The starting design was a nanobody that sat across the strands of a Bacteroidota ribosomal subunit interface protein, with its long binding loop reaching over to a helix.

The target sequence, possibly a single domain, was: MQIYIHSVRFDAEKKLINFINKKMEKLIKFDDELISSDVFLRIENSTDKSNKLVEVKINSGFKELFASKKRETFEEAVDNVQEILIRLVKKNKQKKRST

The nanobody began as: EVQLVESGGGVVQPGGSLRLSCAASGFTFSDYDMHWVRQAPGKGPEWVSSINWYGGITLYADSVKGRFTISRDNSKNTLYLQMNSLRPEDTALYYCARTSADGGFLTDDTDYFDYSSQGTLVTVSS

Co-folded model of the target and the binder:
């Protein structure tokens, strides 16, 4: 699976990029036919501590999968998005089989 | 209570345009991803388009890509669908929907919505 990371109006640290790549690569364990993932990172300009936004769009070759979370750190948001995406990948695979 | 009220449906000739609106109340509209769904006579629901909570990410069914544009105005709590180059197969009841509290969704799947409007009929015929 190809993983594209987009940091919107900031430069993401290499450590964060490596973390995201590792987390997204684990999705292949549940469906090895996933084509690509677009990961969007944004910092909201506010005084709210939970201002790190992660949005992920997955091209599965069948349906597109989408999940997003806003947390105090990008790492926390990525972890939460991964949990959602694992559930969606499993459901998408079941729907692919019944098509 | 959550309310979604759509408008802008009607009868239009092939190649024509319509703009649908969906007015939201009873929840913080700017916190939710929003969707358009359609149901043709005698068929099941078909996902049409989605837009994320701040309007930066849009998704479209292959059948409508390049012809339909989803947008939102969070200051007016309103979701829009601009439909251009309409075809007879676009004839359907169109309704707007909100993502469930669970978060996340699959394109071409309507299982992830917790509230939807009643719908506005769009008829494309000569």
């Amino acid at each position: 699976m190809q993983i594209y990371i987009h940091s919107v109006r900031f430069d993401a640290e290499k450590k964060l990029i490596n973390f995201i790549n590792k987390k997204m690569e684990k999705l292949i364990k549940f469906d090895d036919e996933l084509i690509s993932s677009d990961v969007f990172l944004r910092i909201e300009n506010s005084t709210d501590k939970s201002n790190k936004l992660v949005e992920v769009k997955i091209n599965s070759g069948f349906k597109e999968l989408f999940a997003s979370k806003k947390r105090e750190t990008f790492e926390e948001a990525v972890d939460n998005v991964q949990e959602i995406l694992i559930r969606l990948v499993k459901k998408n695979k079941q729907k692919k089989r019944s098509t | 209570e959550v309310q979604l009220v759509e408008s802008g449906g009607g009868v239009v000739q092939p190649g024509g345009s319509l703009r649908l609106s969906c007015a939201a109340s009873g929840f913080t509209f700017s916190d939710y991803d929003m969707h358009w769904v359609r149901q043709a006579p005698g068929k099941g629901p078909e996902w049409v388009s989605s837009i994320n909570w701040y309007g930066g990410i849009t998704l479209y069914a292959d059948s409508v890509k390049g012809r339909f544009t989803i947008s939102r105005d969070n200051s007016k709590n309103t979701l829009y669908l601009q439909m251009n180059s309409l075809r007879p197969e676009d004839t359907a009841l169109y309704y707007c929907a909100r993502t469930s509290a669970d978060g996340g969704f699959l394109t071409d799947d309507t299982d992830y919505f917790d509230y939807s409007s009643q719908g506005t009929l769009v008829t494309v015929s000569s």

On the strands, binder N52 and Y54 hydrogen-bonded to target E55, while binder W53, I57 and L59 packed nearby. In the long loop, binder F105 and T107 paired backbone to backbone with target F66 and E64, and binder D109 and D111 formed salt bridges with K95 and K91 of the target helix. All structures and binding effects described here were computed, not measured. Each step made substitutions in the best design so far, the incumbent.

The first step was Y112->L, at a tyrosine that rested on target L88 and K91 and hydrogen-bonded to the lysine. Predicted binding was about the same, so the starting design stayed. The leucine touched only K91, and contacts on the strands were reshuffled. The tyrosine's hydrogen bond seemed dispensable.

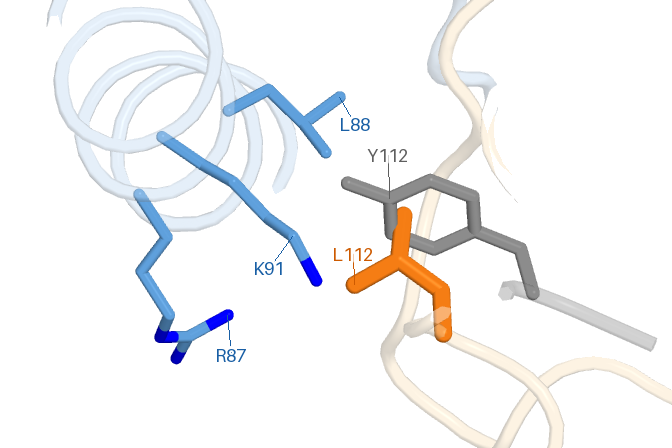
Y112->L is shown with the old side chain in gray, the new one in orange, and target R87, L88 and K91 in blue. The close-ups each come from a single predicted structure, whose polar contacts are dashed; a bond that most other predictions lack is treated as absent in the text.

Next came G103->N, where the glycine grazed target I84. This left predicted binding essentially unchanged and was not kept. The asparagine only brushed target I84, R87 and L88, suggesting room for a modest side chain but little gain from this one.

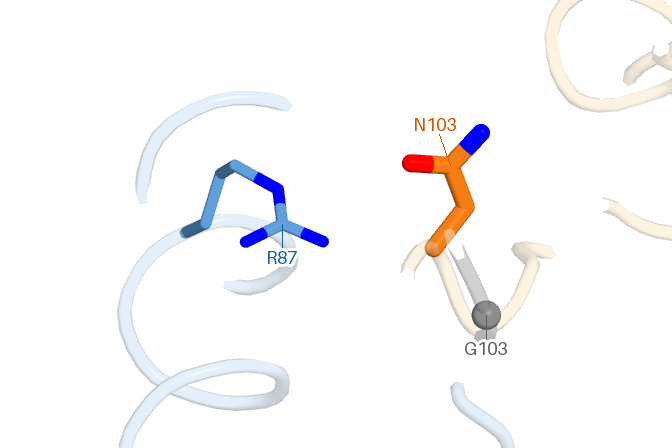
G103->N is shown beside target R87.

G103->Y/D109->N changed the same glycine along with the aspartate that paired with target K95. The combination was predicted to weaken binding, and it gave no reliable pose. The ring may have crowded the helix, or the lost charge may have mattered; the step did not separate the two.

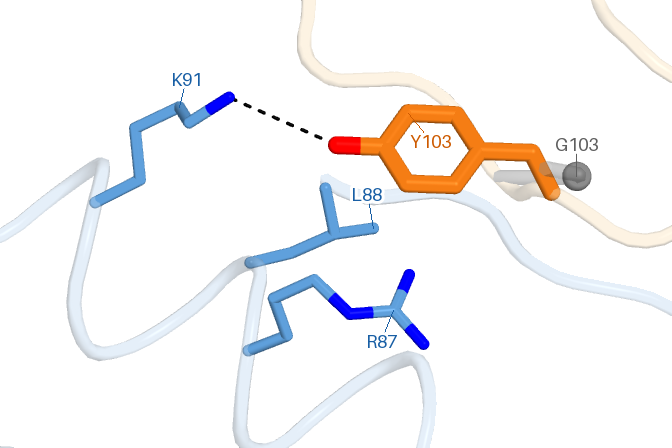
G103->Y appears with target R87, L88 and K91.

In G104->S/D108->E, the glycine had lightly touched target F66, A67, I84 and L88, and the aspartate's backbone had hydrogen-bonded to target K63. Weaker binding was predicted, with the nanobody's placement uncertain. Serine might have fitted poorly between strand and helix, though the longer acid could also have been responsible.

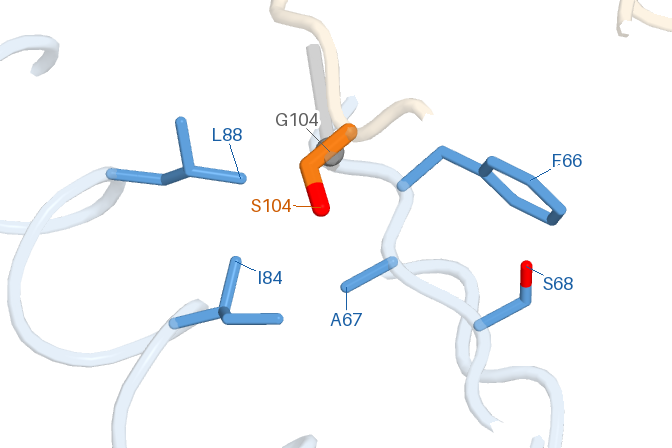
G104->S is drawn among target F66, A67, S68, I84 and L88.

Y112->K returned to the tyrosine lying on target L88 and K91. It was predicted to weaken binding, and no dependable pose emerged. Since leucine had been tolerated, the likelier trouble was a positive charge placed beside target R87 and K91.

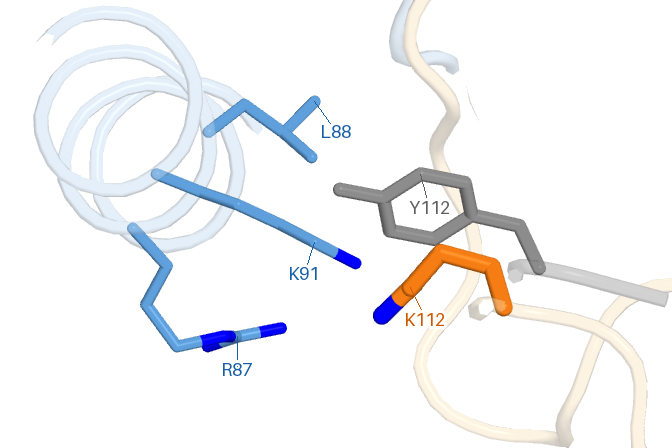
Y112->K is shown against target R87, L88 and K91.

F105->Y added a hydroxyl to a residue that packed against target F66 and paired with its backbone. The substitution was predicted to strengthen binding, and this design became the incumbent. Tyrosine kept those interactions, while the backbone of binder A101 gained a hydrogen bond to target S68 and binder D102 settled against target K69. Binder L106 lost touch with target K95. The benefit may have come from reseating the loop, since the hydroxyl had no evident partner.

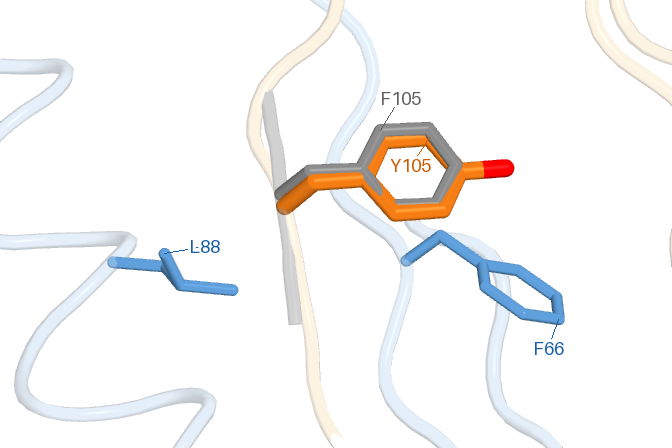
F105->Y appears beside target F66 and L88.

On that background, T107->H replaced a threonine that lay against target E64 and hydrogen-bonded to its backbone through both main chain and side chain. Binding was predicted to weaken greatly. No trustworthy pose was found, but a bulky imidazole plausibly disturbed the close pairing along the strand.

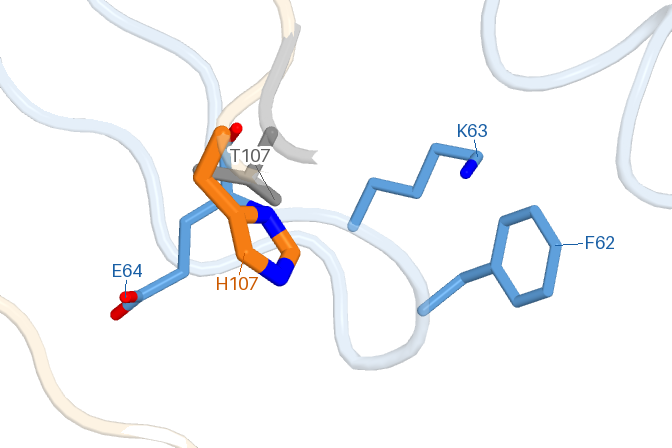
T107->H is drawn with target F62, K63 and E64.

D102->L changed an aspartate that now packed against target K69, formed salt bridges with K69 and R71, and hydrogen-bonded to the backbone of target K70. The prediction was for much weaker binding, without a settled pose. Leucine could supply neither the charge nor the hydrogen-bond acceptors that this basic patch appeared to favor.

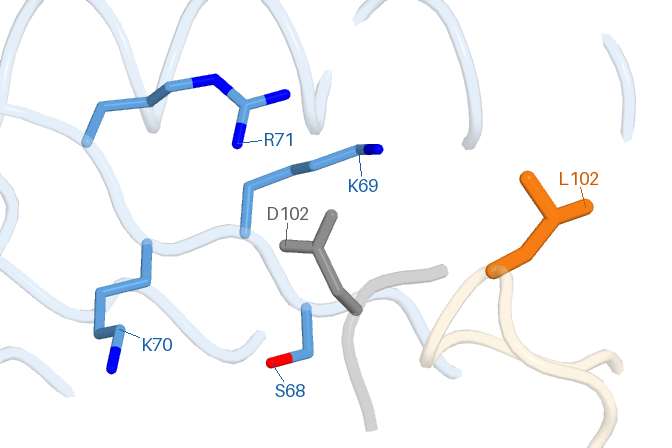
D102->L is laid onto the earlier design's pose, beside target S68, K69, K70 and R71.

L59->K altered a leucine resting on target K57 and E64. This was predicted to weaken binding sharply, and the nanobody could not be placed with confidence. Repulsion from K57, or the loss of nonpolar packing, may have outweighed any attraction to E64.

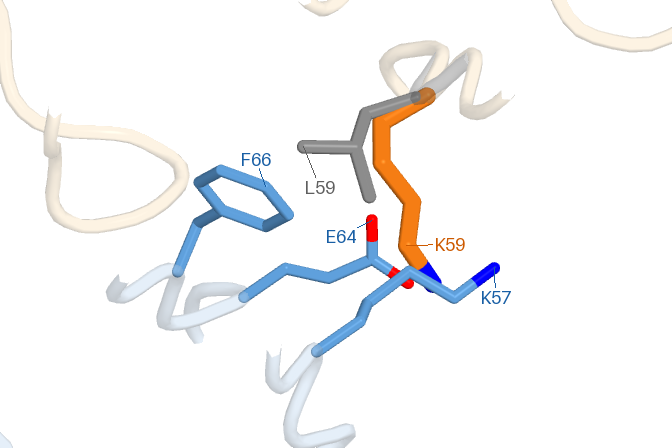
L59->K is overlaid on the earlier design's pose, with target K57, E64 and F66.

Nearby, I57->R replaced an isoleucine nestled against target F40, E55 and F66. Predicted binding weakened, and the pose was unresolved. Despite the neighboring glutamate, the target's aromatic rings probably suited a compact hydrocarbon better than a long, charged chain.

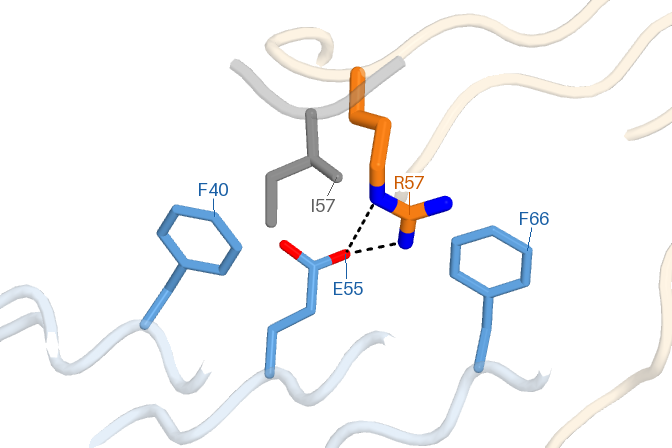
I57->R is shown among target F40, E55 and F66.

L106->A/T107->V changed the leucine that contacted target L65, L88, K91 and N92, together with the threonine bonded to target E64. The pair was predicted to weaken binding. The pose shifted, and binder Y54, I57 and L59 lost contact with target R42, F40 and K57 respectively, although new contacts formed elsewhere. Alanine reached only target K63, while valine kept the backbone pairing but lacked threonine's side-chain hydrogen bond. Either substitution could have contributed.

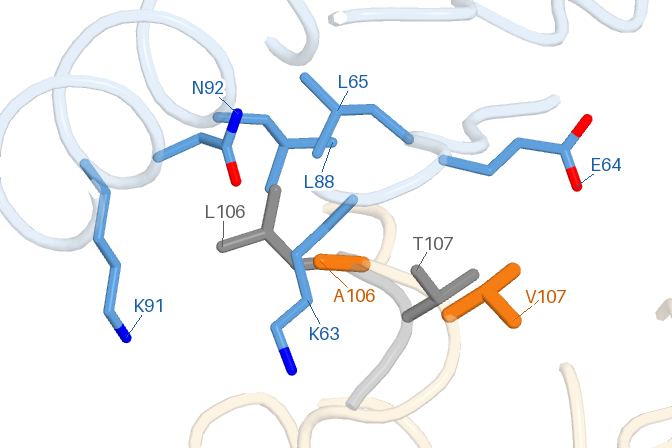
L106->A/T107->V appears with target K63, E64, L65, L88, K91 and N92.

T107->N offered a different polar group in place of the threonine at target E64. It was predicted to weaken binding severely and yielded no reliable pose. Polarity alone seemed insufficient. Because the valine variant had retained the pairing, a side chain branched close to the backbone may have helped keep this stretch extended.

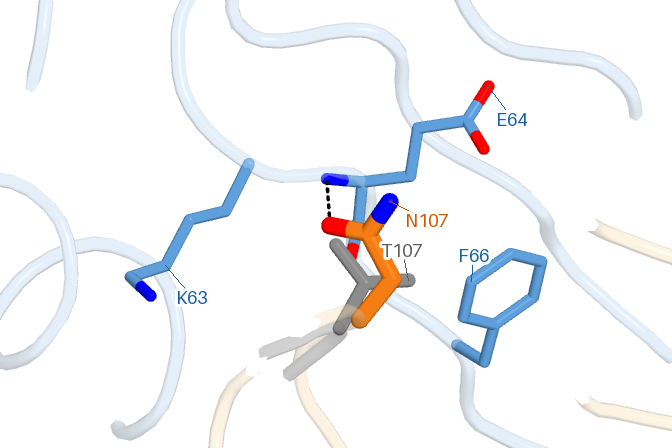
T107->N is drawn beside target K63, E64 and F66.

L106->I moved the branch point of the leucine lying against target L65, L88, K91 and N92. Stronger binding was predicted, and the substitution joined Y105 in the incumbent. Isoleucine held those contacts and added target K63, suggesting a closer fit between strand and helix at the same side-chain size.

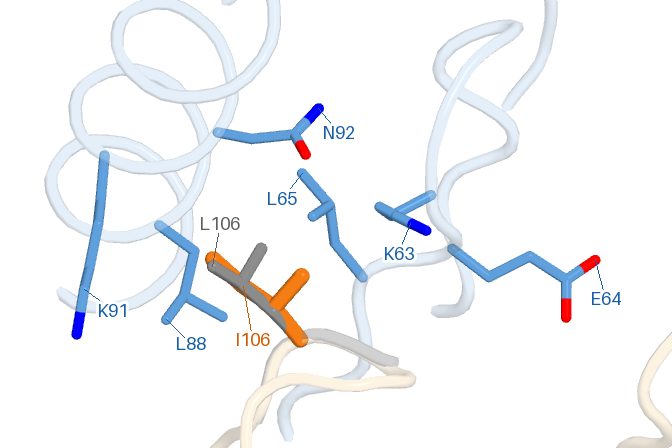
L106->I is shown among target K63, E64, L65, L88, K91 and N92.

T107->N/Y112->R then changed both the threonine paired with target E64 and the tyrosine on target L88 and K91. Together they were predicted to weaken binding greatly, leaving no credible pose. The asparagine had already been very costly alone, so the arginine's share was unknown, although it brought positive charge toward a basic helix.

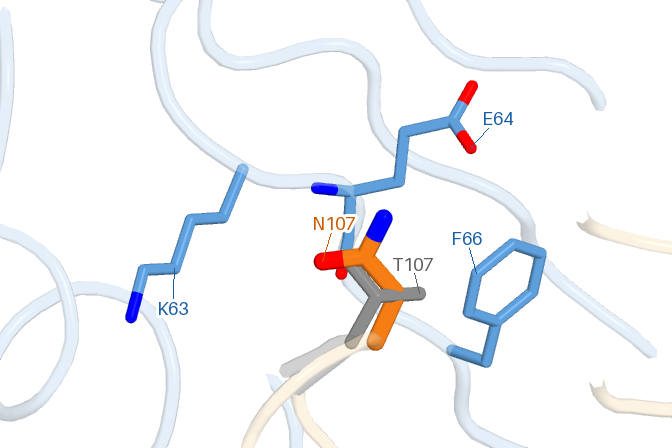
T107->N appears next to target K63, E64 and F66.

Y105->F removed the hydroxyl from the ring on target F66, this time with binder I106 present. The reversal was predicted to weaken binding, so tyrosine stayed. Contacts with F66 survived, but binder A101 lost its bond to target S68, and binder D102 lost its packing and salt bridge with target K69. That supported the idea that tyrosine helped by positioning the neighboring part of the loop.

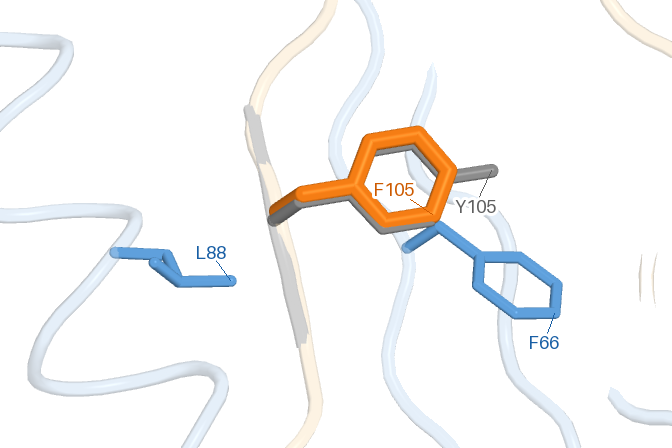
Y105->F is drawn with target F66 and L88.

D33->F put a ring in place of an aspartate that scarcely reached target F66. This was predicted to weaken binding. Yet the phenylalanine packed against target F66 and S68, and the backbone of binder D102 gained a hydrogen bond to target K69. The contacts did not explain the result.

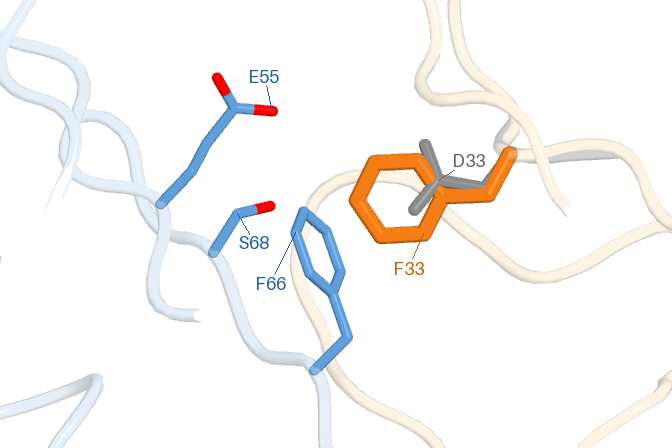
D33->F is shown near target E55, F66 and S68.

D33->F/W53->F combined that substitution with a change to the tryptophan lying on target E44 and L53. The pair was predicted to strengthen binding, and both entered the incumbent. Binder F33 again met target F66 and S68, binder F53 touched only target L53, and binder D102 lost its bond to the backbone of target K70. The smaller ring at position 53 thus helped when F33 was present, perhaps by letting the nanobody settle differently. It was never tried alone.

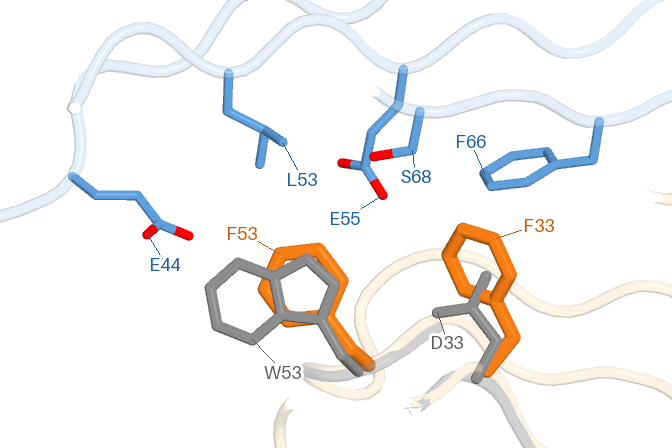
D33->F/W53->F appears with target E44, L53, E55, F66 and S68.

D102->E/I106->S lengthened the acid paired with target K69 and R71 and replaced the isoleucine touching target K63, L65, L88, K91 and N92. Binding was predicted to weaken greatly, and the incumbent stood. Glutamate preserved the salt bridges, whereas serine touched and hydrogen-bonded to K63 alone, and binder D109 no longer packed against target K95. Lost hydrophobic packing was the likelier cause, though neither substitution was isolated.

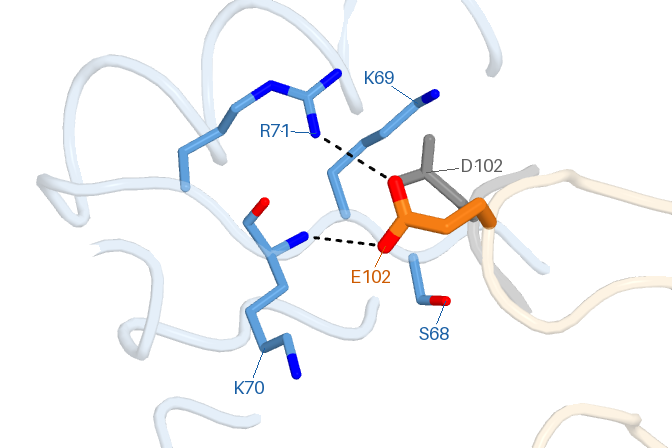
D102->E is drawn beside target S68, K69, K70 and R71.

The best design overall carried D33->F/W53->F/F105->Y/L106->I. It had a confidently modelled interface and was predicted to bind far more strongly than the starting nanobody.

Its sequence was: EVQLVESGGGVVQPGGSLRLSCAASGFTFSDYFMHWVRQAPGKGPEWVSSINFYGGITLYADSVKGRFTISRDNSKNTLYLQMNSLRPEDTALYYCARTSADGGYITDDTDYFDYSSQGTLVTVSS

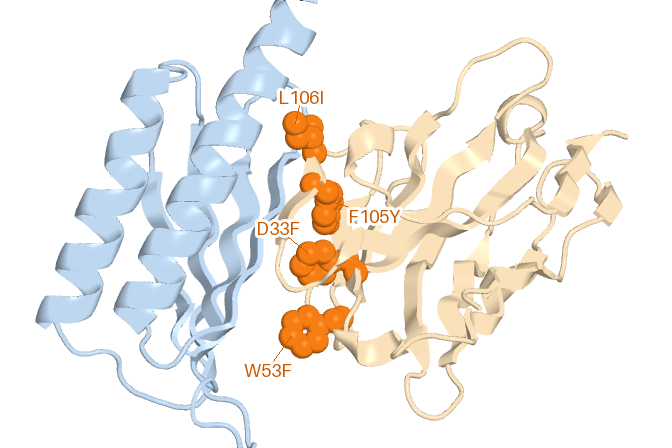
The whole final complex is shown with the target in pale blue, the binder in pale orange, and side chains that differ from the start as orange spheres.

So what did this target want from a binder? The predictions favored a loop paired along the backbone of target E64 and F66, with tyrosine at binder position 105, a hydrophobic isoleucine at 106 between strand and helix, and threonine at 107. Around that core, acidic side chains met the target's positive charges: binder D102 faced K69 and R71, and binder D108, D109 and D111 engaged the target lysines K63, K91 and K95. Of those acids, only D102 was tested alone.

Across the strands, the predictions favored nonpolar side chains at binder positions 57 and 59, and phenylalanine at 33 only together with phenylalanine at 53. Binder N52 and Y54, never varied, supplied hydrogen bonds to target E55. Against the helix, binder position 112 accepted tyrosine or leucine. The changes to avoid, by these predictions, were positive charge at binder positions 57, 59 or 112, a nonpolar replacement for the acid at 102, histidine or asparagine at 107, and probably a small side chain at 106.